The target is the nucleotidyl transferase domain-containing protein of Amphimedon queenslandica.

Target sequence: MEANRMIGQHSSSFMLDSGTSGQGIKSSAISGDSVVDESTQLSDKVSVKRSMIGRHCVIGEKVKVINSVIMDHVVIGESCTIQNSILCNQVRLEEKATLKDCTVGPRVTINSKAEHKGELLVEDSELDF

Starting nanobody, numbered sequentially along the chain: QVQLQESGGGLVQPGGSLRLSCTASESSINIYSTGWYRQISGKERELVARITDDDDSIDYSDSVKGRFTITRDNTKNTVYLQMNSLKRGDTAVYYCNARGRESRLLRLIWGQGTQVTVSS

Predicted complex (target, then binder):
Amino acid sequence: MEANRMIGQHSSSFMLDSGTSGQGIKSSAISGDSVVDESTQLSDKVSVKRSMIGRHCVIGEKVKVINSVIMDHVVIGESCTIQNSILCNQVRLEEKATLKDCTVGPRVTINSKAEHKGELLVEDSELDF
Amino acid sequence: QVQLQESGGGLVQPGGSLRLSCTASESSINIYSTGWYRQISGKERELVARITDDDDSIDYSDSVKGRFTITRDNTKNTVYLQMNSLKRGDTAVYYCNARGRESRLLRLIWGQGTQVTVSS
């Protein structure tokens, strides 16, 4: 019925003609049960389902975010998969990282192609304050 | 990626014994503490036993003292839980938990769990 369900919260029709490059409009799929802050930049082919993404994040191409909370100032490299996870402020994921059932503390960097499942990852000094 | 591989669960009669094993797959992380936790149906996950690398600190819950023994084999990257004199109240899913350091990163890692059922 509604042809524009992917962006059908309260989008204008110009955003639906999106082959437009200049608006930061992406060929991304954000489910209706997700919230993405307007300041966050989503690249092409990003998928966001059952998730919240905070302010000033940069999300690379082909990233999948599922049932996750991404806080503010997070940078996610291309082709990452984040599932059932929490990424705190200023976390950085290098490309092709996979996280499932993880909690990642502030300012942690997850290296390229890293795979973590069922982990709490924090900088050691974070536990001392 | 670090994975914890648990084994040794199963069905046993009261008074019987089982030995659980928890093997860590990656050698680059400095695992300094390994413990066993259990979740009895309908209850919160609870500590059973925990061993620190230098064997200076071994913790047992009161409910298992004298019956369970935790040991470590560093050559196999494996921690064992020997469970003797098992009781029906020991029926639970048993989880391995490792605490490790990698550079400045602290990682707390859980296994998938192994079922222990004590039934006559």

Every structure and outcome here is a computed prediction, not a measurement.

## Variant 1

Q: What does R99->V/L105->I/L106->K do in the binder's CDR3? R99 has no steady partner, L105 lies against target V108, L121 and V122, and L106 touches target L127 while hydrogen-bonding backbone to backbone with V122.

A: The variant ranks about the same, so the starting design remains the parent. V99 finds no partner and I105 keeps the leucine's neighbours. K106 retains the backbone bond but rests on target V122 instead of L127.

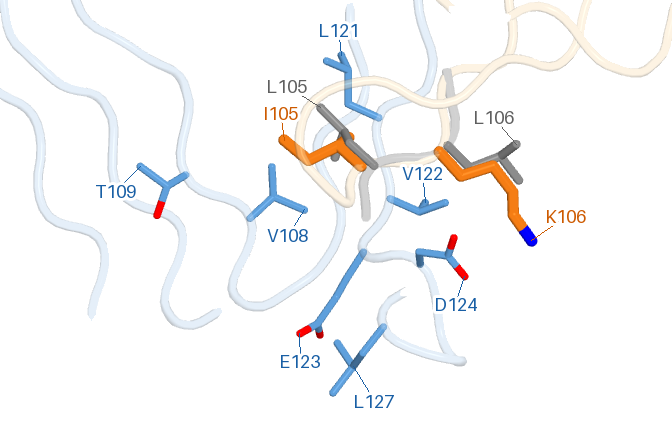
L106->K/L105->I, with old side chains gray, new ones orange and target residues, including V108, V122 and L127, blue. In every panel, a dashed line is a polar contact in that particular model; the description keeps to bonds found in a majority of the models.

## Variant 2

Q: What about T52->R/G100->F/L106->K? Of the old residues, only L106 steadily touches the target, at V122 and L127.

A: This ranks higher and becomes the parent. K106 keeps its backbone pairing, hydrogen-bonds to the backbone of target D124 and E126, and lies against D124 and F129. Lysine plausibly suits this acidic tail, but it brought no gain in variant 1, so R52 or F100 may matter despite lacking steady contacts.

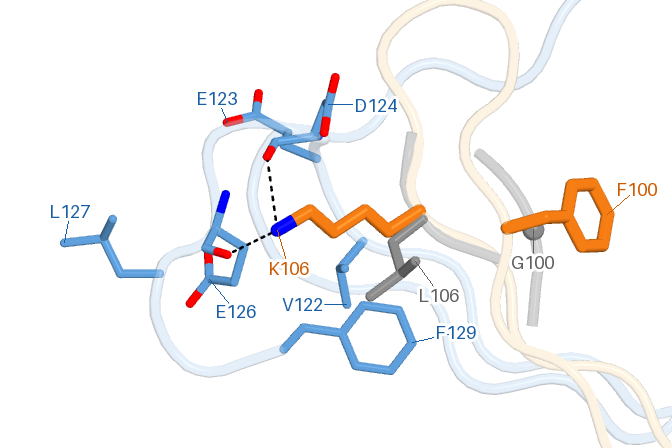
L106->K/G100->F with target V122, D124, E126 and F129.

## Variant 3

Q: How does R99->V/K106->Y/R107->Y fare? R99 now touches target F129, K106 holds the tail, and R107 hydrogen-bonds to target H116, rests on L121 and forms a salt bridge with E119.

A: It ranks far lower, with no reliable placement on the target. Removing three positive charges near an acidic surface is a likely cause.

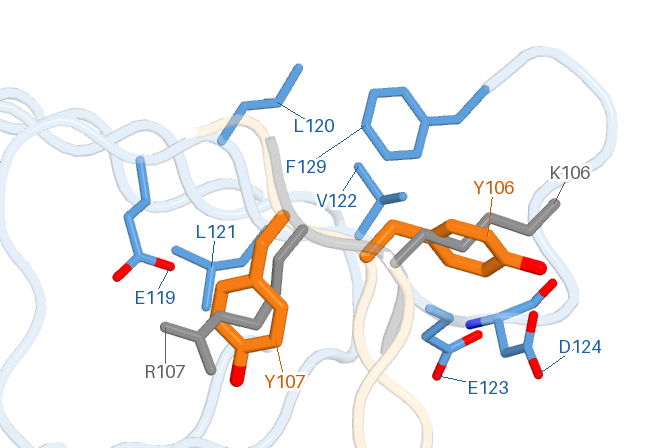
K106->Y/R107->Y overlaid on the parent's pose, near target E119, L121 and D124.

## Variant 4

Q: And R101->V/R104->W/K106->D? All three old residues meet target D124: R101 by a salt bridge, R104 backbone to backbone, and K106 as part of its hold on the tail.

A: Predicted binding is far worse, and the complex cannot be modelled with confidence. Again three positive charges go, and the aspartate may also repel the tail.

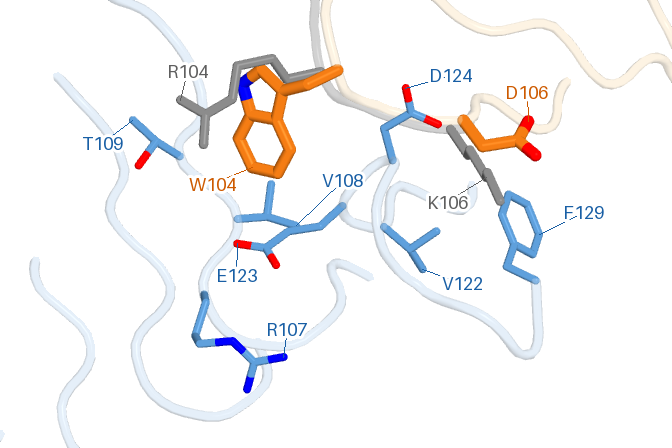
K106->D/R104->W overlaid on the parent's pose, near target V108, E123 and D124.

## Variant 5

Q: What follows from S57->R/R99->V/L105->I? S57 in CDR2 has no steady contact, while R99 touches target F129 and L105 touches target V108.

A: The variant ranks far higher and is the new parent. R57 hydrogen-bonds to the backbone of target F129, V99 meets target L127, and I105 spans target V108 and V122. Binder Y32, R50 and R52 also gain contacts with the tail. Enclosing the tail probably helps, though the three substitutions cannot be separated here.

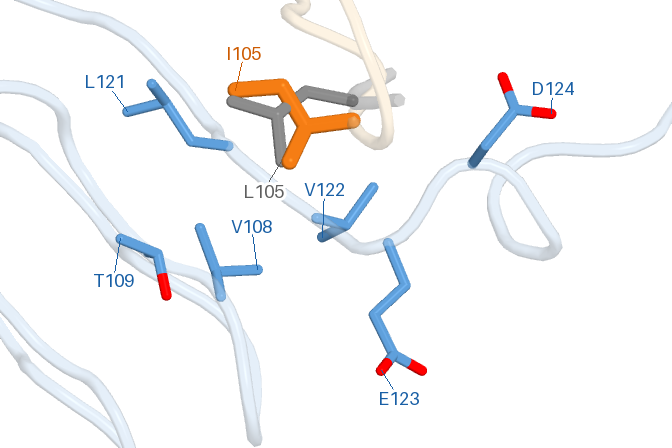
L105->I beside target V108, L121 and V122.

## Variant 6

Q: What does R107->Y do alone? The arginine engages target H116, E119 and L121.

A: It is predicted to bind far worse. Tyrosine still lies against target H116 and L121, but the hydrogen bond and the E119 salt bridge disappear, suggesting that packing alone is insufficient here.

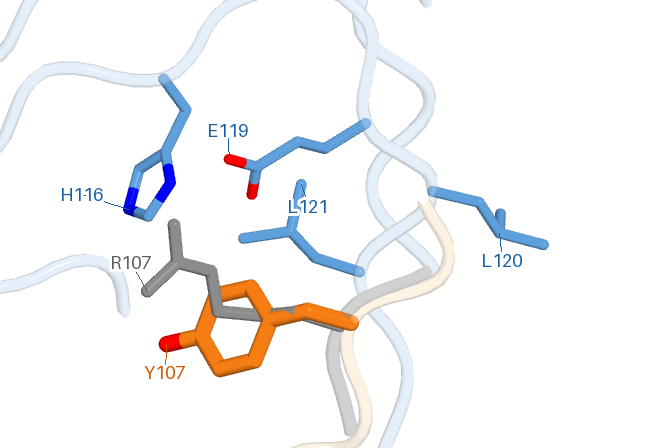
R107->Y beside target H116, E119 and L121.

## Variant 7

Q: Where does Y32->P rank? This CDR1 tyrosine rests on target D128 and F129 and hydrogen-bonds to the F129 backbone.

A: Far lower than the parent. Proline makes no steady contact, and binder R50, R52 and V99 lose tail contacts too. The tyrosine may hold the tail in place for them.

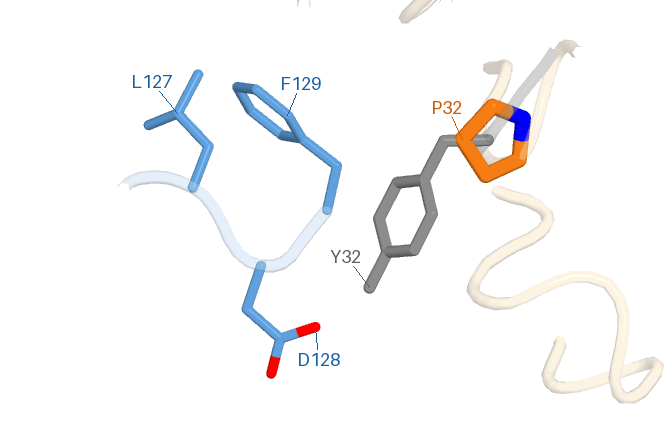
Y32->P near target L127, D128 and F129.

## Variant 8

Q: What happens with I29->L/E102->D/S103->G, at CDR1 and CDR3 positions that have no steady target partner?

A: The design ranks higher and is carried forward. The new residues also lack steady contacts, although binder I105 now reaches target L121. A change in loop shape is possible, but the contacts do not settle the cause.

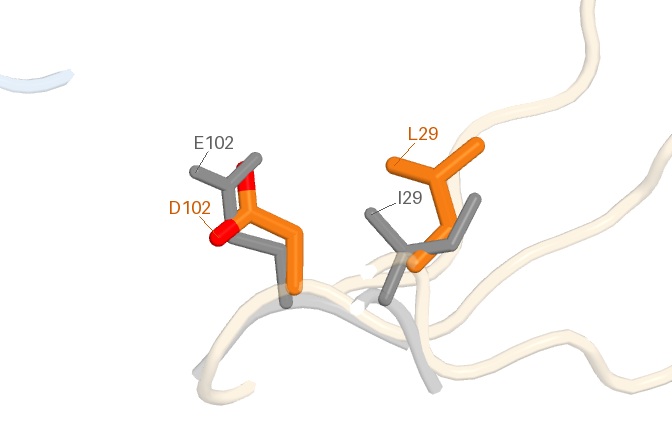
E102->D/I29->L, with no target residue near enough to draw.

## Variant 9

Q: Binder S33, in CDR1, sits against target F129. What comes of S33->N?

A: Predicted binding becomes far worse. N33 hydrogen-bonds to the backbone of target F129, but neighbouring Y32 loses its hold on the tail. The larger side chain may compete with the tyrosine.

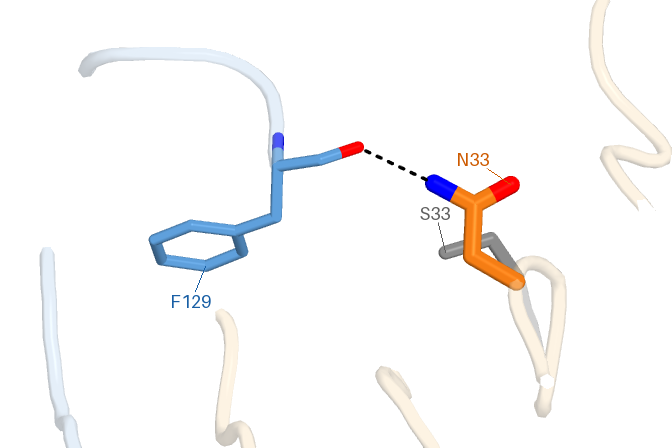
S33->N beside target F129.

## Variant 10

Q: How about R57->K/L108->F/I109->V? R57 grazes target F129, L108 pairs with the backbone of target L120 and touches L120 and L127, and I109 rests on target E119.

A: This ranks far lower. F108 and V109 keep the same partners, but K57 has none, and binder Y32 and R52 lose their hydrogen bonds to target F129. The tail seems disturbed, though which substitution is responsible is unclear.

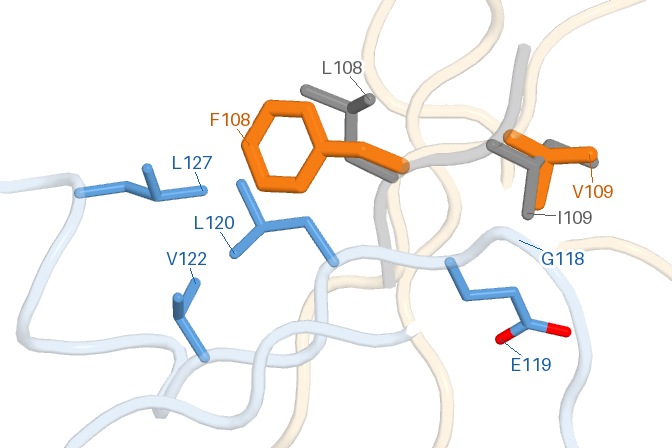
L108->F/I109->V near target E119, L120 and L127.

## Variant 11

Q: What is the effect of Y32->S/K106->L/R107->S? Y32 holds target D128 and F129, K106 now adds a salt bridge with D128 to its tail contacts, and R107 bridges to target E119.

A: The variant ranks far lower and has no dependable modelled complex. Losing an aromatic ring and two salt-bridging side chains probably removes too many anchors.

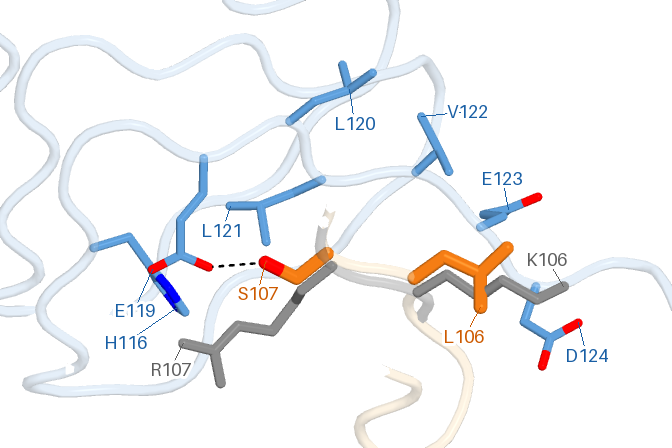
K106->L/R107->S with target H116, E119 and D124.

## Variant 12

Q: And Y32->K/R101->A/K106->F? Y32 and K106 grip the tail, and R101 forms a salt bridge with target D124.

A: It is predicted to bind far worse. K32 and A101 have no steady partners. F106 keeps the backbone bond to target V122 and touches S125, but its ring cannot replace lysine's polar bonds, which likely explains part of the loss.

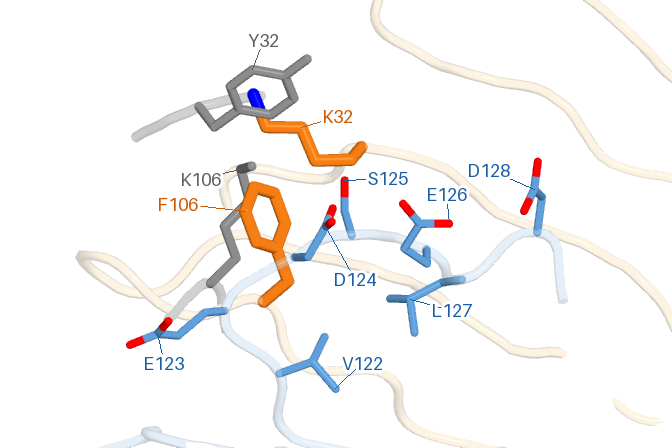
K106->F/Y32->K near target V122, S125 and D128.

## Variant 13

Q: How does Y32->I compare, replacing the ring that rests on target D128 and F129?

A: It ranks lower. Isoleucine loses touch with the target, and binder R50, V99 and K106 lose packing against the tail. A hydrophobic side chain apparently falls short without tyrosine's reach and hydrogen bond.

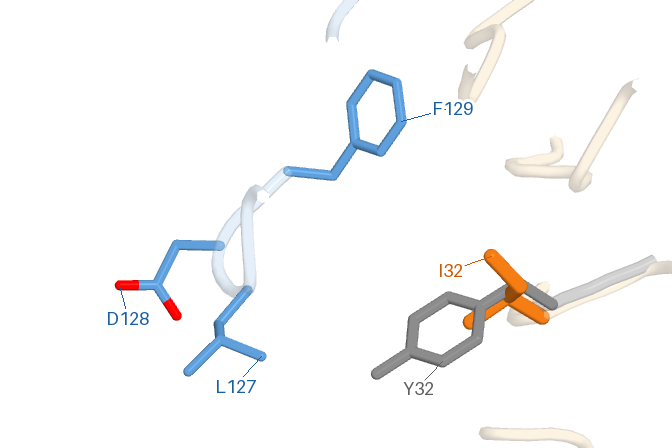
Y32->I near target L127, D128 and F129.

## Variant 14

Q: What does I105->L do where isoleucine contacts target V108, L121 and V122?

A: The ranking falls far below the parent's. Leucine keeps only target V108, and binder Y32, R52 and K106 lose polar bonds to the tail. Isoleucine branches close to the backbone and favors strand geometry, which may align the loop. Variant 1 suggests that this benefit depends on the surrounding sequence.

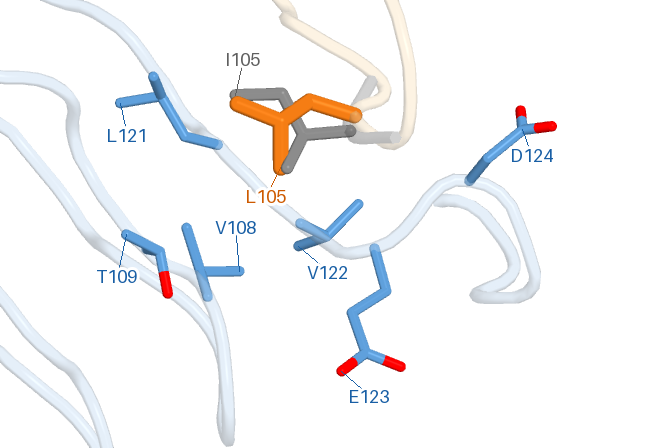
I105->L beside target V108, L121 and V122.

## Variant 15

Q: Binder I58, in CDR2, has no steady target contact. How does I58->T fare?

A: It ranks higher and becomes the parent. T58 only brushes target F129, but binder D59 now lies against that residue, and binder R52 trades its hydrogen bond for packing there. The smaller, polar threonine may let CDR2 settle around the phenylalanine.

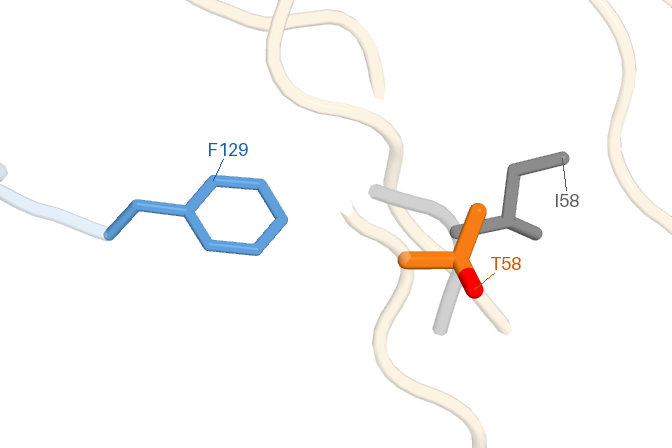
I58->T near target F129.

## Variant 16

Q: What about K106->M? The lysine bonds to the backbone of target V122, D124 and E126, touches D124 and L127, and pairs with the charge of D128.

A: Binding is predicted to be far worse. Methionine keeps only the V122 bond and D124 packing, and binder Y32 and S33 lose tail contacts. Because the two side chains are similar in size, the missing charged amine is the likely reason.

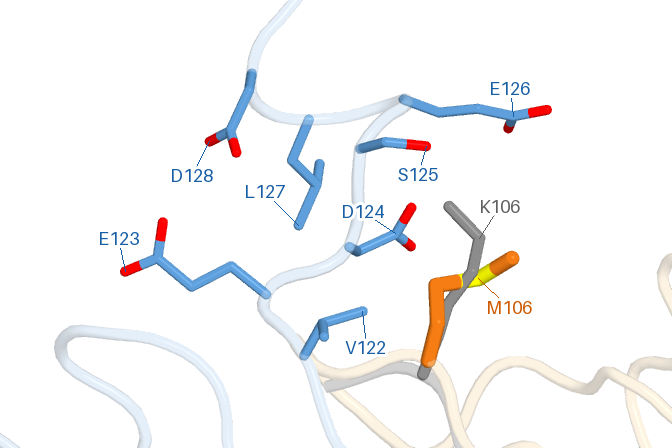
K106->M beside target D124, E126 and D128.

## Variant 17

Q: Where does D59->L/I105->Y/R107->H land? D59 touches target F129, I105 covers target V108, L121 and V122, and R107 engages target H116, E119 and L121.

A: It ranks far lower. L59 stays on F129, Y105 gives up target V122 but adds T109, I110 and H116, and H107 hydrogen-bonds to target E119 without a salt bridge. Binder R104 gains a salt bridge with target E94 but loses its backbone bond to D124. The new contacts apparently cannot replace the lost ones.

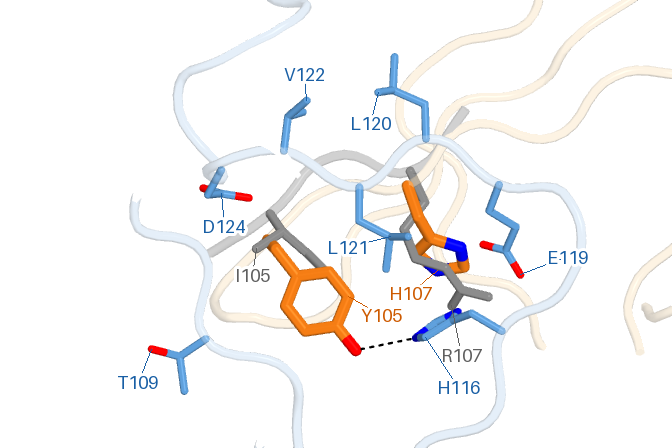
I105->Y/R107->H near target T109, H116, E119 and L121.

## What the target wants

The best design is variant 15, which ranks far higher than the start. It carries I29->L/T52->R/S57->R/I58->T/R99->V/G100->F/E102->D/S103->G/L105->I/L106->K.

Final sequence: QVQLQESGGGLVQPGGSLRLSCTASESSLNIYSTGWYRQISGKERELVARIRDDDDRTDYSDSVKGRFTITRDNTKNTVYLQMNSLKRGDTAVYYCNAVFRDGRIKRLIWGQGTQVTVSS

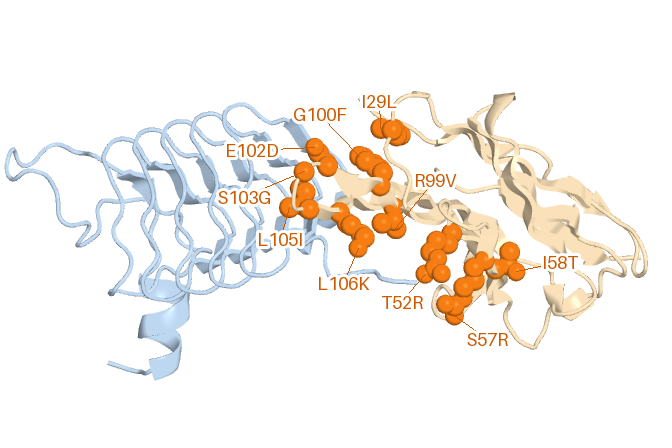
The final complex, with the target pale blue, the binder pale orange and side chains that differ from the start as orange spheres.

The predictions favor a CDR3 whose backbone at 104, 106 and 108 pairs with target D124, V122 and L120. Along it, they prefer isoleucine at 105 for the hydrophobic patch of target V108, L121 and V122, lysine at 106 for the acidic tail, and arginine at 107 for target H116 and E119.

They also favor enclosing the tail's end, with binder V99 against target L127, and tyrosine at 32, a small serine at 33 and CDR2 around target F129, helped by threonine at 58. They disfavor removing the positive charge at binder 106 or 107, replacing Y32, and even modest substitutions such as I105->L or S33->N that loosen the modelled hold on the tail.